# Designing a minibinder for an enolase C-terminal domain-like protein

A phenylalanine ends the target chain shown here, and several side chains of the starting binder gather around its ring. The target is an enolase C-terminal domain-like protein from Gammaproteobacteria, possibly a single domain of it.

Target sequence: ADDKVWVYAAGGYYYPGKDLTKLKAEMQSYLDRGYDVVKMKIGAVPLDEDIRRIEAVLEVVGDGRRLAVDANGRFDIKTAIAYAGAIKKYNLF

Starting binder, 65 residues: SLYVRVELVIDEDSDPNGLDADGLYRVRLTVSDENGLPTAIFTFTTPRRESILSDARELFRALVQ

Co-folded model of the target and the binder:
Amino acid sequence: ADDKVWVYAAGGYYYPGKDLTKLKAEMQSYLDRGYDVVKMKIGAVPLDEDIRRIEAVLEVVGDGRRLAVDANGRFDIKTAIAYAGAIKKYNLF
Amino acid sequence: SLYVRVELVIDEDSDPNGLDADGLYRVRLTVSDENGLPTAIFTFTTPRRESILSDARELFRALVQ
Repeated sequence: ADDKVWVYAAGGYYYPGKDLTKLKAEMQSYLDRGYDVVKMKIGAVPLDEDIRRIEAVLEVVGDGRRLAVDANGRFDIKTAIAYAGAIKKYNLF
Repeated sequence: SLYVRVELVIDEDSDPNGLDADGLYRVRLTVSDENGLPTAIFTFTTPRRESILSDARELFRALVQ
């Protein structure tokens, strides 16, 4: 069996009062703890707001390959495709 | 190379055929990097069972192409 384990900090949840400053501080704290990759929730606010959240996290991590996204909303397929196209430029792969 | 997984999501309010309370299939697309780390996870709904794989393929293309 492969002994390598890939671990990321699962965070970036929404809550009342969480602005971009708090989100960035949360992500920085994960890097300070030694995580190479952070994961954030997306899809529960309008797309333009999520883009601002994603870009704020990218300012902290510096590289899209250090950011994983988890869109667990109830998107129909057309909305999911539009969302995917909007974030493709961040090079998460 | 990327790895792709497509899963039908069954939860407590799904019927035996996998339809949710609104009569829709919930599908999870997971895209993983070359090391197997899941980097993009999208859950979406679709009304027809036969559309699941084609919808997932279209979503994957929107993410990477």

All structures and binding outcomes here are computed predictions, with no experiment behind them.

The binder's third strand pairs with the backbone of target V69 and A71. The preceding loop meets target W6 and Y8, and the binder's helix lies against the target helix bearing I77, I81 and A84. Each trial makes swaps in the best binder so far, called the reference.

## The paired strand and its flanks

What does L37V/F42V do? The modelled interface deteriorates sharply, leaving no reliable placement for the binder. In the reference, binder L37 touches target W6, Y8 and V37, while binder F42 nestles among target A71, Y83, A84 and I87. Valine may be too short for either hydrophobic patch, but the trial cannot separate the swaps, and both are dropped.

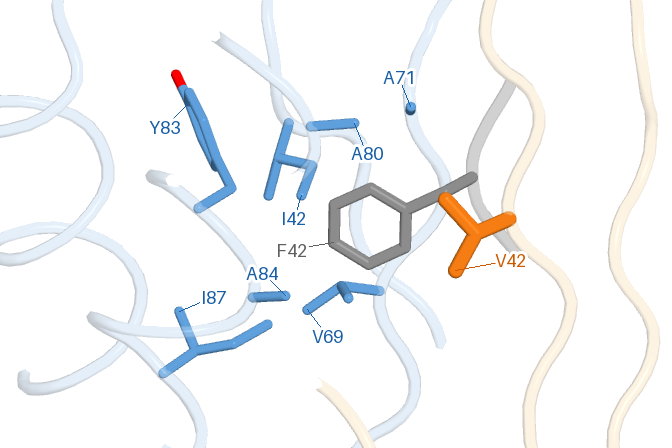
F42V, with the old side chain gray, the new one orange, and target residues including A71, Y83, A84 and I87 blue. These views use one predicted model apiece and draw its polar contacts as dashes; the text follows the consensus of the predictions, so the two can differ.

How does T39E/D55M fare? It is computed to be strongly unfavorable and is discarded. Binder T39 makes backbone hydrogen bonding with target V69 and touches target F93, while binder D55, in the helix, meets target I77. The variant cannot be placed with confidence. A charge beside the phenyl ring could be costly, though the methionine may also contribute.

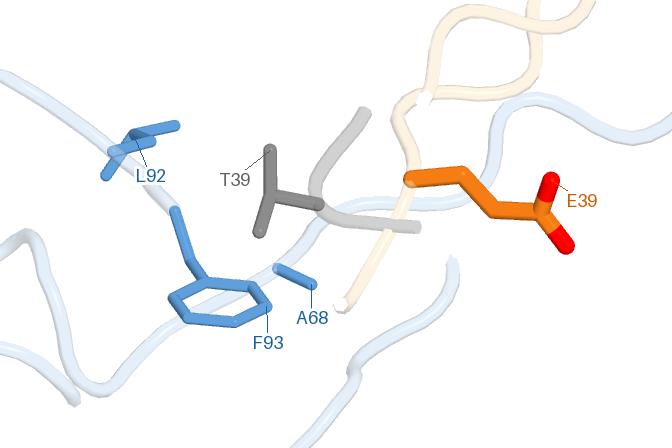
T39E beside target A68, L92 and F93.

What comes of F44Y/D55E? It is expected to make little difference, so the reference stays. Binder Y44 still rests against target F75 and I77, and binder E55 still reaches I77, although binder A62 loses target I81. Keeping an aromatic ring and an acid apparently preserves the local fit.

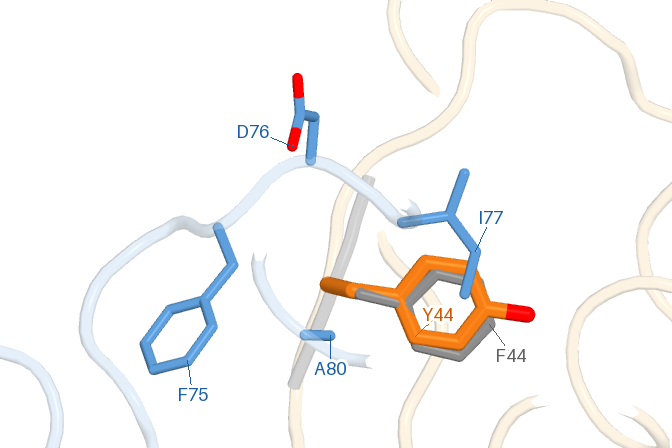
F44Y with target F75, D76, I77 and A80.

What happens with N35R/E58R? The modelled interface improves, and this becomes the reference. In the loop, binder R35 keeps its contact with target W6 and adds a hydrogen bond to the backbone of target R65, despite their like charges. Binder D33 gains a salt bridge to R65, which may offset that repulsion. In the helix, binder R58 touches target I81 as the glutamate does. Binder L63 also gains target I87, while binder T39 and A40 ease away from target F93. The loop's new bonds are a plausible cause, but neither swap is tested alone.

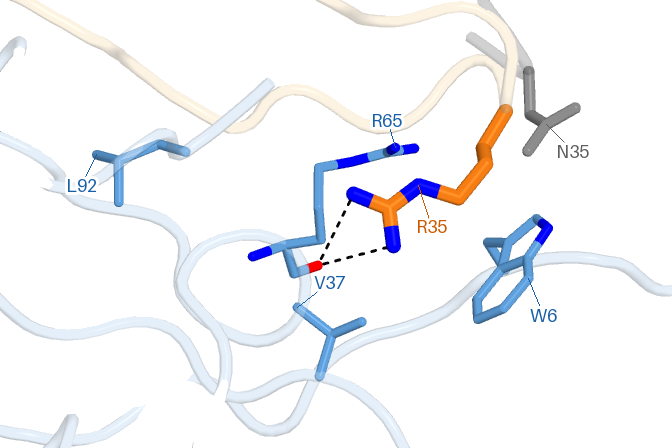
N35R among target W6, V37, R65 and L92.

Where does F44Y/L63V lead? It is expected to hurt badly, with no dependable bound arrangement, and is set aside. Binder F44 ordinarily meets target F75 and I77, and binder L63 meets target A84 and I87. Since F44Y is tolerated in the earlier pair, suspicion falls on valine, whose short, branched shape may suit this helix position poorly.

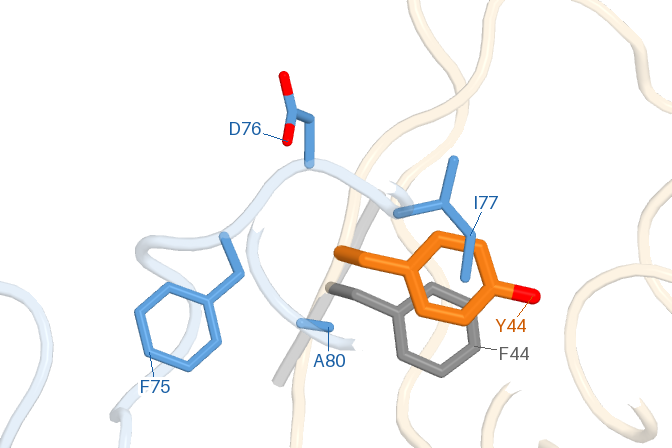
F44Y near target F75, D76, I77 and A80.

What is the effect of T39M? This swap is computed to be favorable and is carried forward. Binder M39 retains the backbone pairing with target V69 and now lies against target R65, L67, A68 and L92, while binder R35 loses some contact with R65. A long, flexible, uncharged side chain seems to fill space that threonine cannot reach and that may be too oily for glutamate.

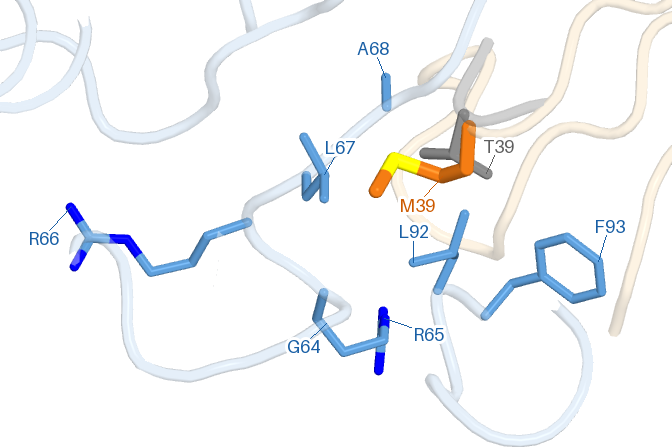
T39M surrounded by target R65, L67, A68, L92 and F93.

How does the design respond to F42I/L63K? The modelled interface deteriorates severely, and the reference stands. Binder F42 contacts target A71, F75, Y83, A84 and I87, with binder L63 sharing A84 and I87. The variant has no trustworthy position, but removing a large ring while adding a charge nearby could well disrupt this hydrophobic cluster.

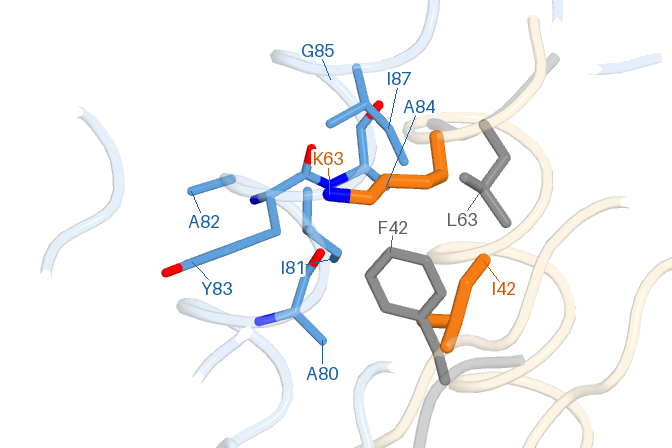
F42I/L63K laid onto the earlier design's pose, with target A80, Y83, A84 and I87.

And D22N/A40E? The pair is computed to be highly unfavorable and is not kept. Binder D22, in a loop, forms a salt bridge with target R74, and binder A40, on the strand, only grazes target V69 and F93. With no credible model of the variant's contacts, either the neutralized acid or the new charge beside nonpolar groups could be responsible.

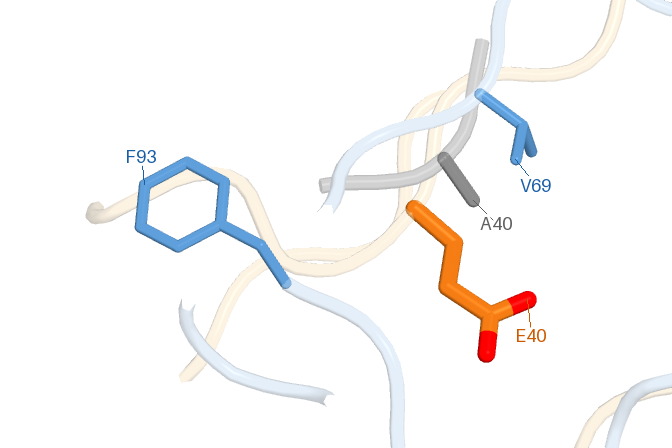
A40E next to target V69 and F93.

## The loops and the charged rim

What follows from R26V/D33L? It is expected to hurt, so both swaps are left behind. On the second strand, binder V26 touches target R74 and removes a like-charge pairing. Binder L33 trades a salt bridge with target R65 for nonpolar contact with R65 and F93. Binder E34 loses its own bridge to R65, and binder R35 lets go of target W6 and the R65 backbone. The loss of this polar network probably outweighs the added packing.

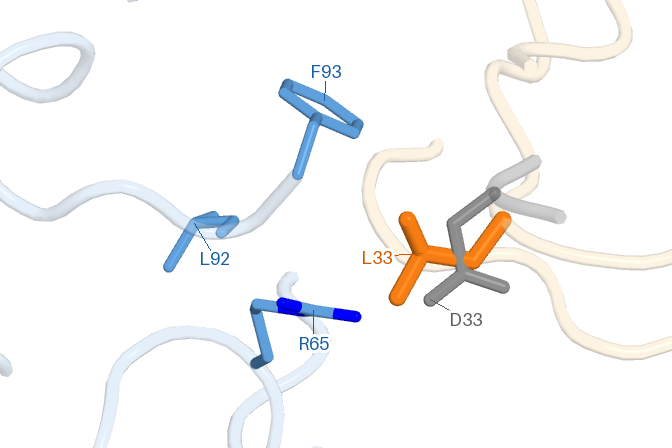
D33L with target R65, L92 and F93.

How does D33N/R58E compare? It is computed to be roughly neutral, and the reference is unchanged. Binder N33 has no lasting target contact, binder R35 loses its hydrogen bond to target R65, and binder M39 loses target L92. Binder E58 still meets target I81. The D33 salt bridge thus looks dispensable, at least in this pairing.

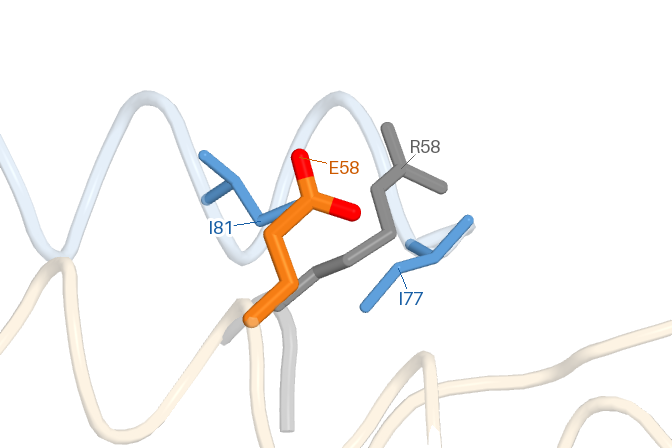
R58E alongside target I77 and I81.

What about D13E? The modelled interface holds steady, and the swap is not adopted. Neither acid at this binder loop position makes sustained contact with the target, so the extra length presumably has little to act on.

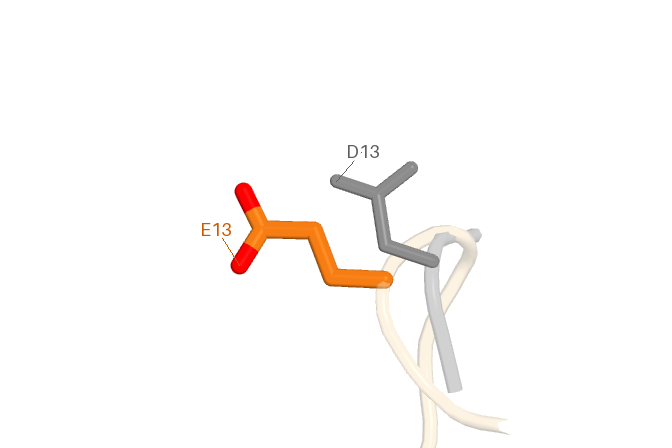
D13E, with no target residue close enough to draw.

What does L37I bring? It is expected neither to help nor to hurt, and leucine stays. Binder I37 keeps target Y8 and V37, but both it and binder R35 lose target W6. An equally large hydrophobic side chain appears adequate in this setting.

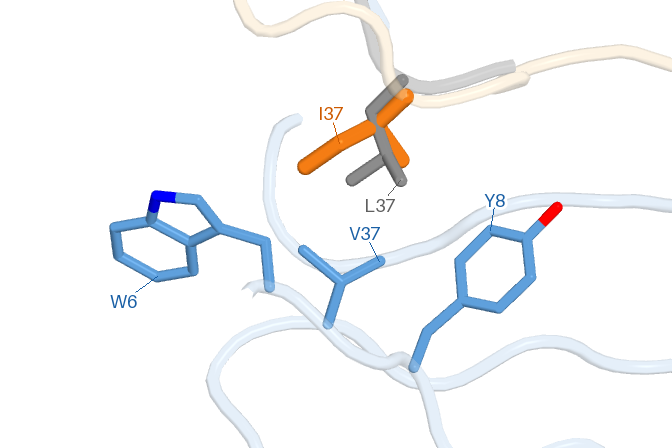
L37I against target W6, Y8 and V37.

## The helix face and the hydrophobic patches

How does A40V/L59I turn out? The modelled interface improves, giving a new reference. Where alanine only brushes the surface, binder V40 settles against target V69, L92 and F93. In the helix, binder position 59 shifts from target A80 and I81 to I77 and A80. Along the strand, binder T43 gains backbone pairing with target F75 and exchanges a hydrogen bond to target N72 for packing. Binder T45 reaches target R74, while binder F44 loses target I77. Fuller hydrophobic contact and closer strand pairing may explain the gain, though the credit cannot be divided between the swaps.

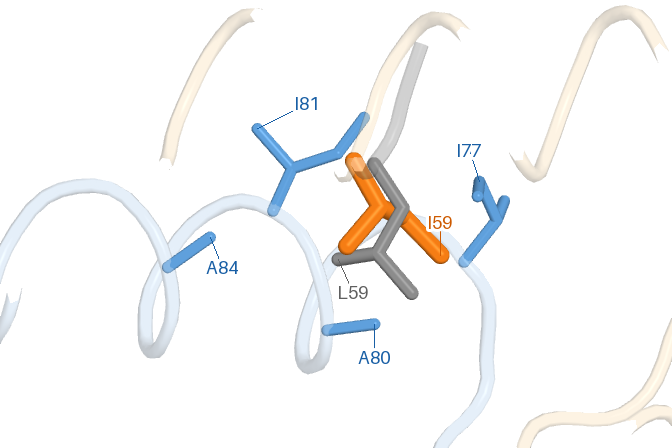
L59I facing target I77, A80, I81 and A84.

What does D55E do by itself? It is computed to be unfavorable, and aspartate is retained. Both acids touch target I77, so the contacts do not explain the result. The swap is tolerated alongside F44Y in the starting binder, suggesting that its surroundings matter.

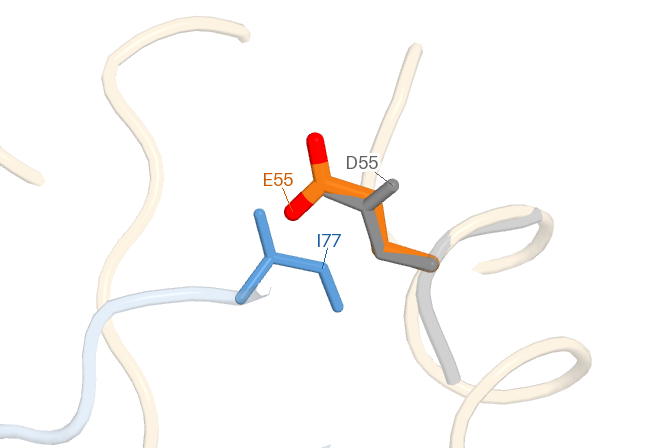
D55E beside target I77.

What results from L63S? It is expected to hurt and is dropped. Binder S63 still meets target A84 but no longer reaches I87, which binder V40 now touches. A small polar group probably covers this patch less well, consistent with the setbacks for the pairs containing valine or lysine here.

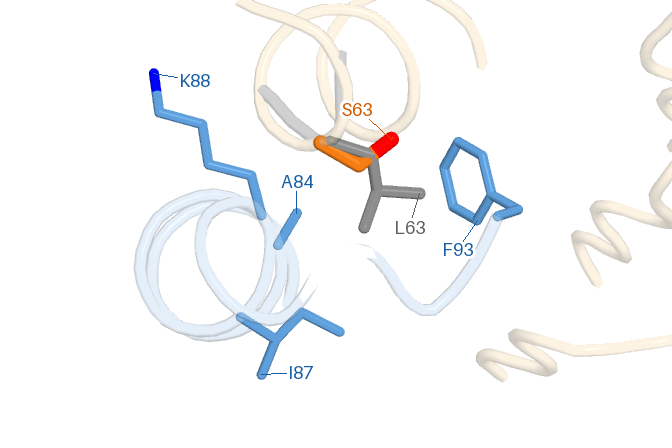
L63S with target A84, I87, K88 and F93.

How does L37I/T46V play out? The modelled interface deteriorates greatly, and the reference remains. Binder I37 keeps target W6 but loses target Y8 and V37. Binder R35 loses W6, and backbone hydrogen bonds vanish from binder P38 to target Y8 and from binder T43 to target F75. Binder position 46, on the third strand, has no persistent target contact before or after. Since L37I alone is neutral in an earlier reference, the cause may be an indirect effect of T46V, the combination, or the changed background.

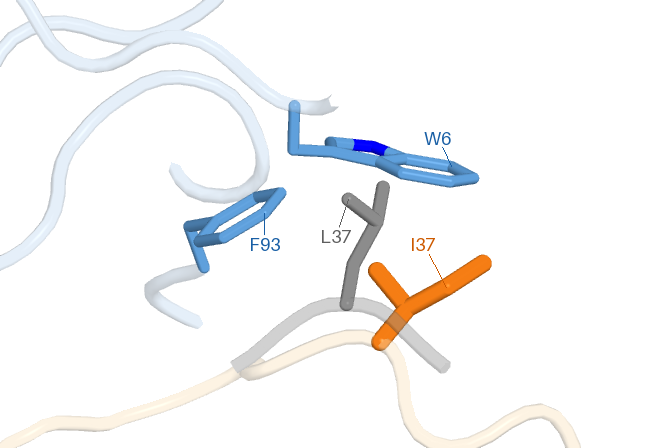
L37I near target W6 and F93, with the old binder laid onto the new pose.

## The whole interface

The best design carries N35R/T39M/A40V/E58R/L59I. It is computed to be far more favorable than the start, with a confidently predicted interface.

Final sequence: SLYVRVELVIDEDSDPNGLDADGLYRVRLTVSDERGLPMVIFTFTTPRRESILSDARRIFRALVQ

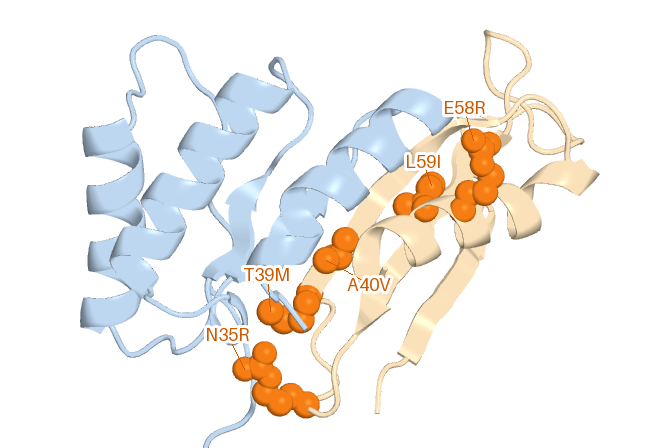
The final complex, with the target pale blue, the binder pale orange, and side chains that differ from the start as orange spheres.

The predictions favor a binder strand, positions 39 to 45, whose backbone pairs with target V69, A71 and F75. Its side chains do best as a long, nonpolar methionine at 39, a phenylalanine at 42 facing the target helix, and valine at 40 together with isoleucine at helix position 59. Leucines at binder 37 and 63 cover the patches around target Y8 and I87. At the rim, the models favor a polar loop near target R65, with arginine at binder 35 (tested only with arginine at 58), and retain acids near target R74.

The predictions argue against shrinking binder 63 or lengthening D55 in the final setting. On the less certain evidence of paired swaps, they also discourage charges at binder 39, 40 or 63, a smaller side chain at 42, and a hydrophobic one at 33.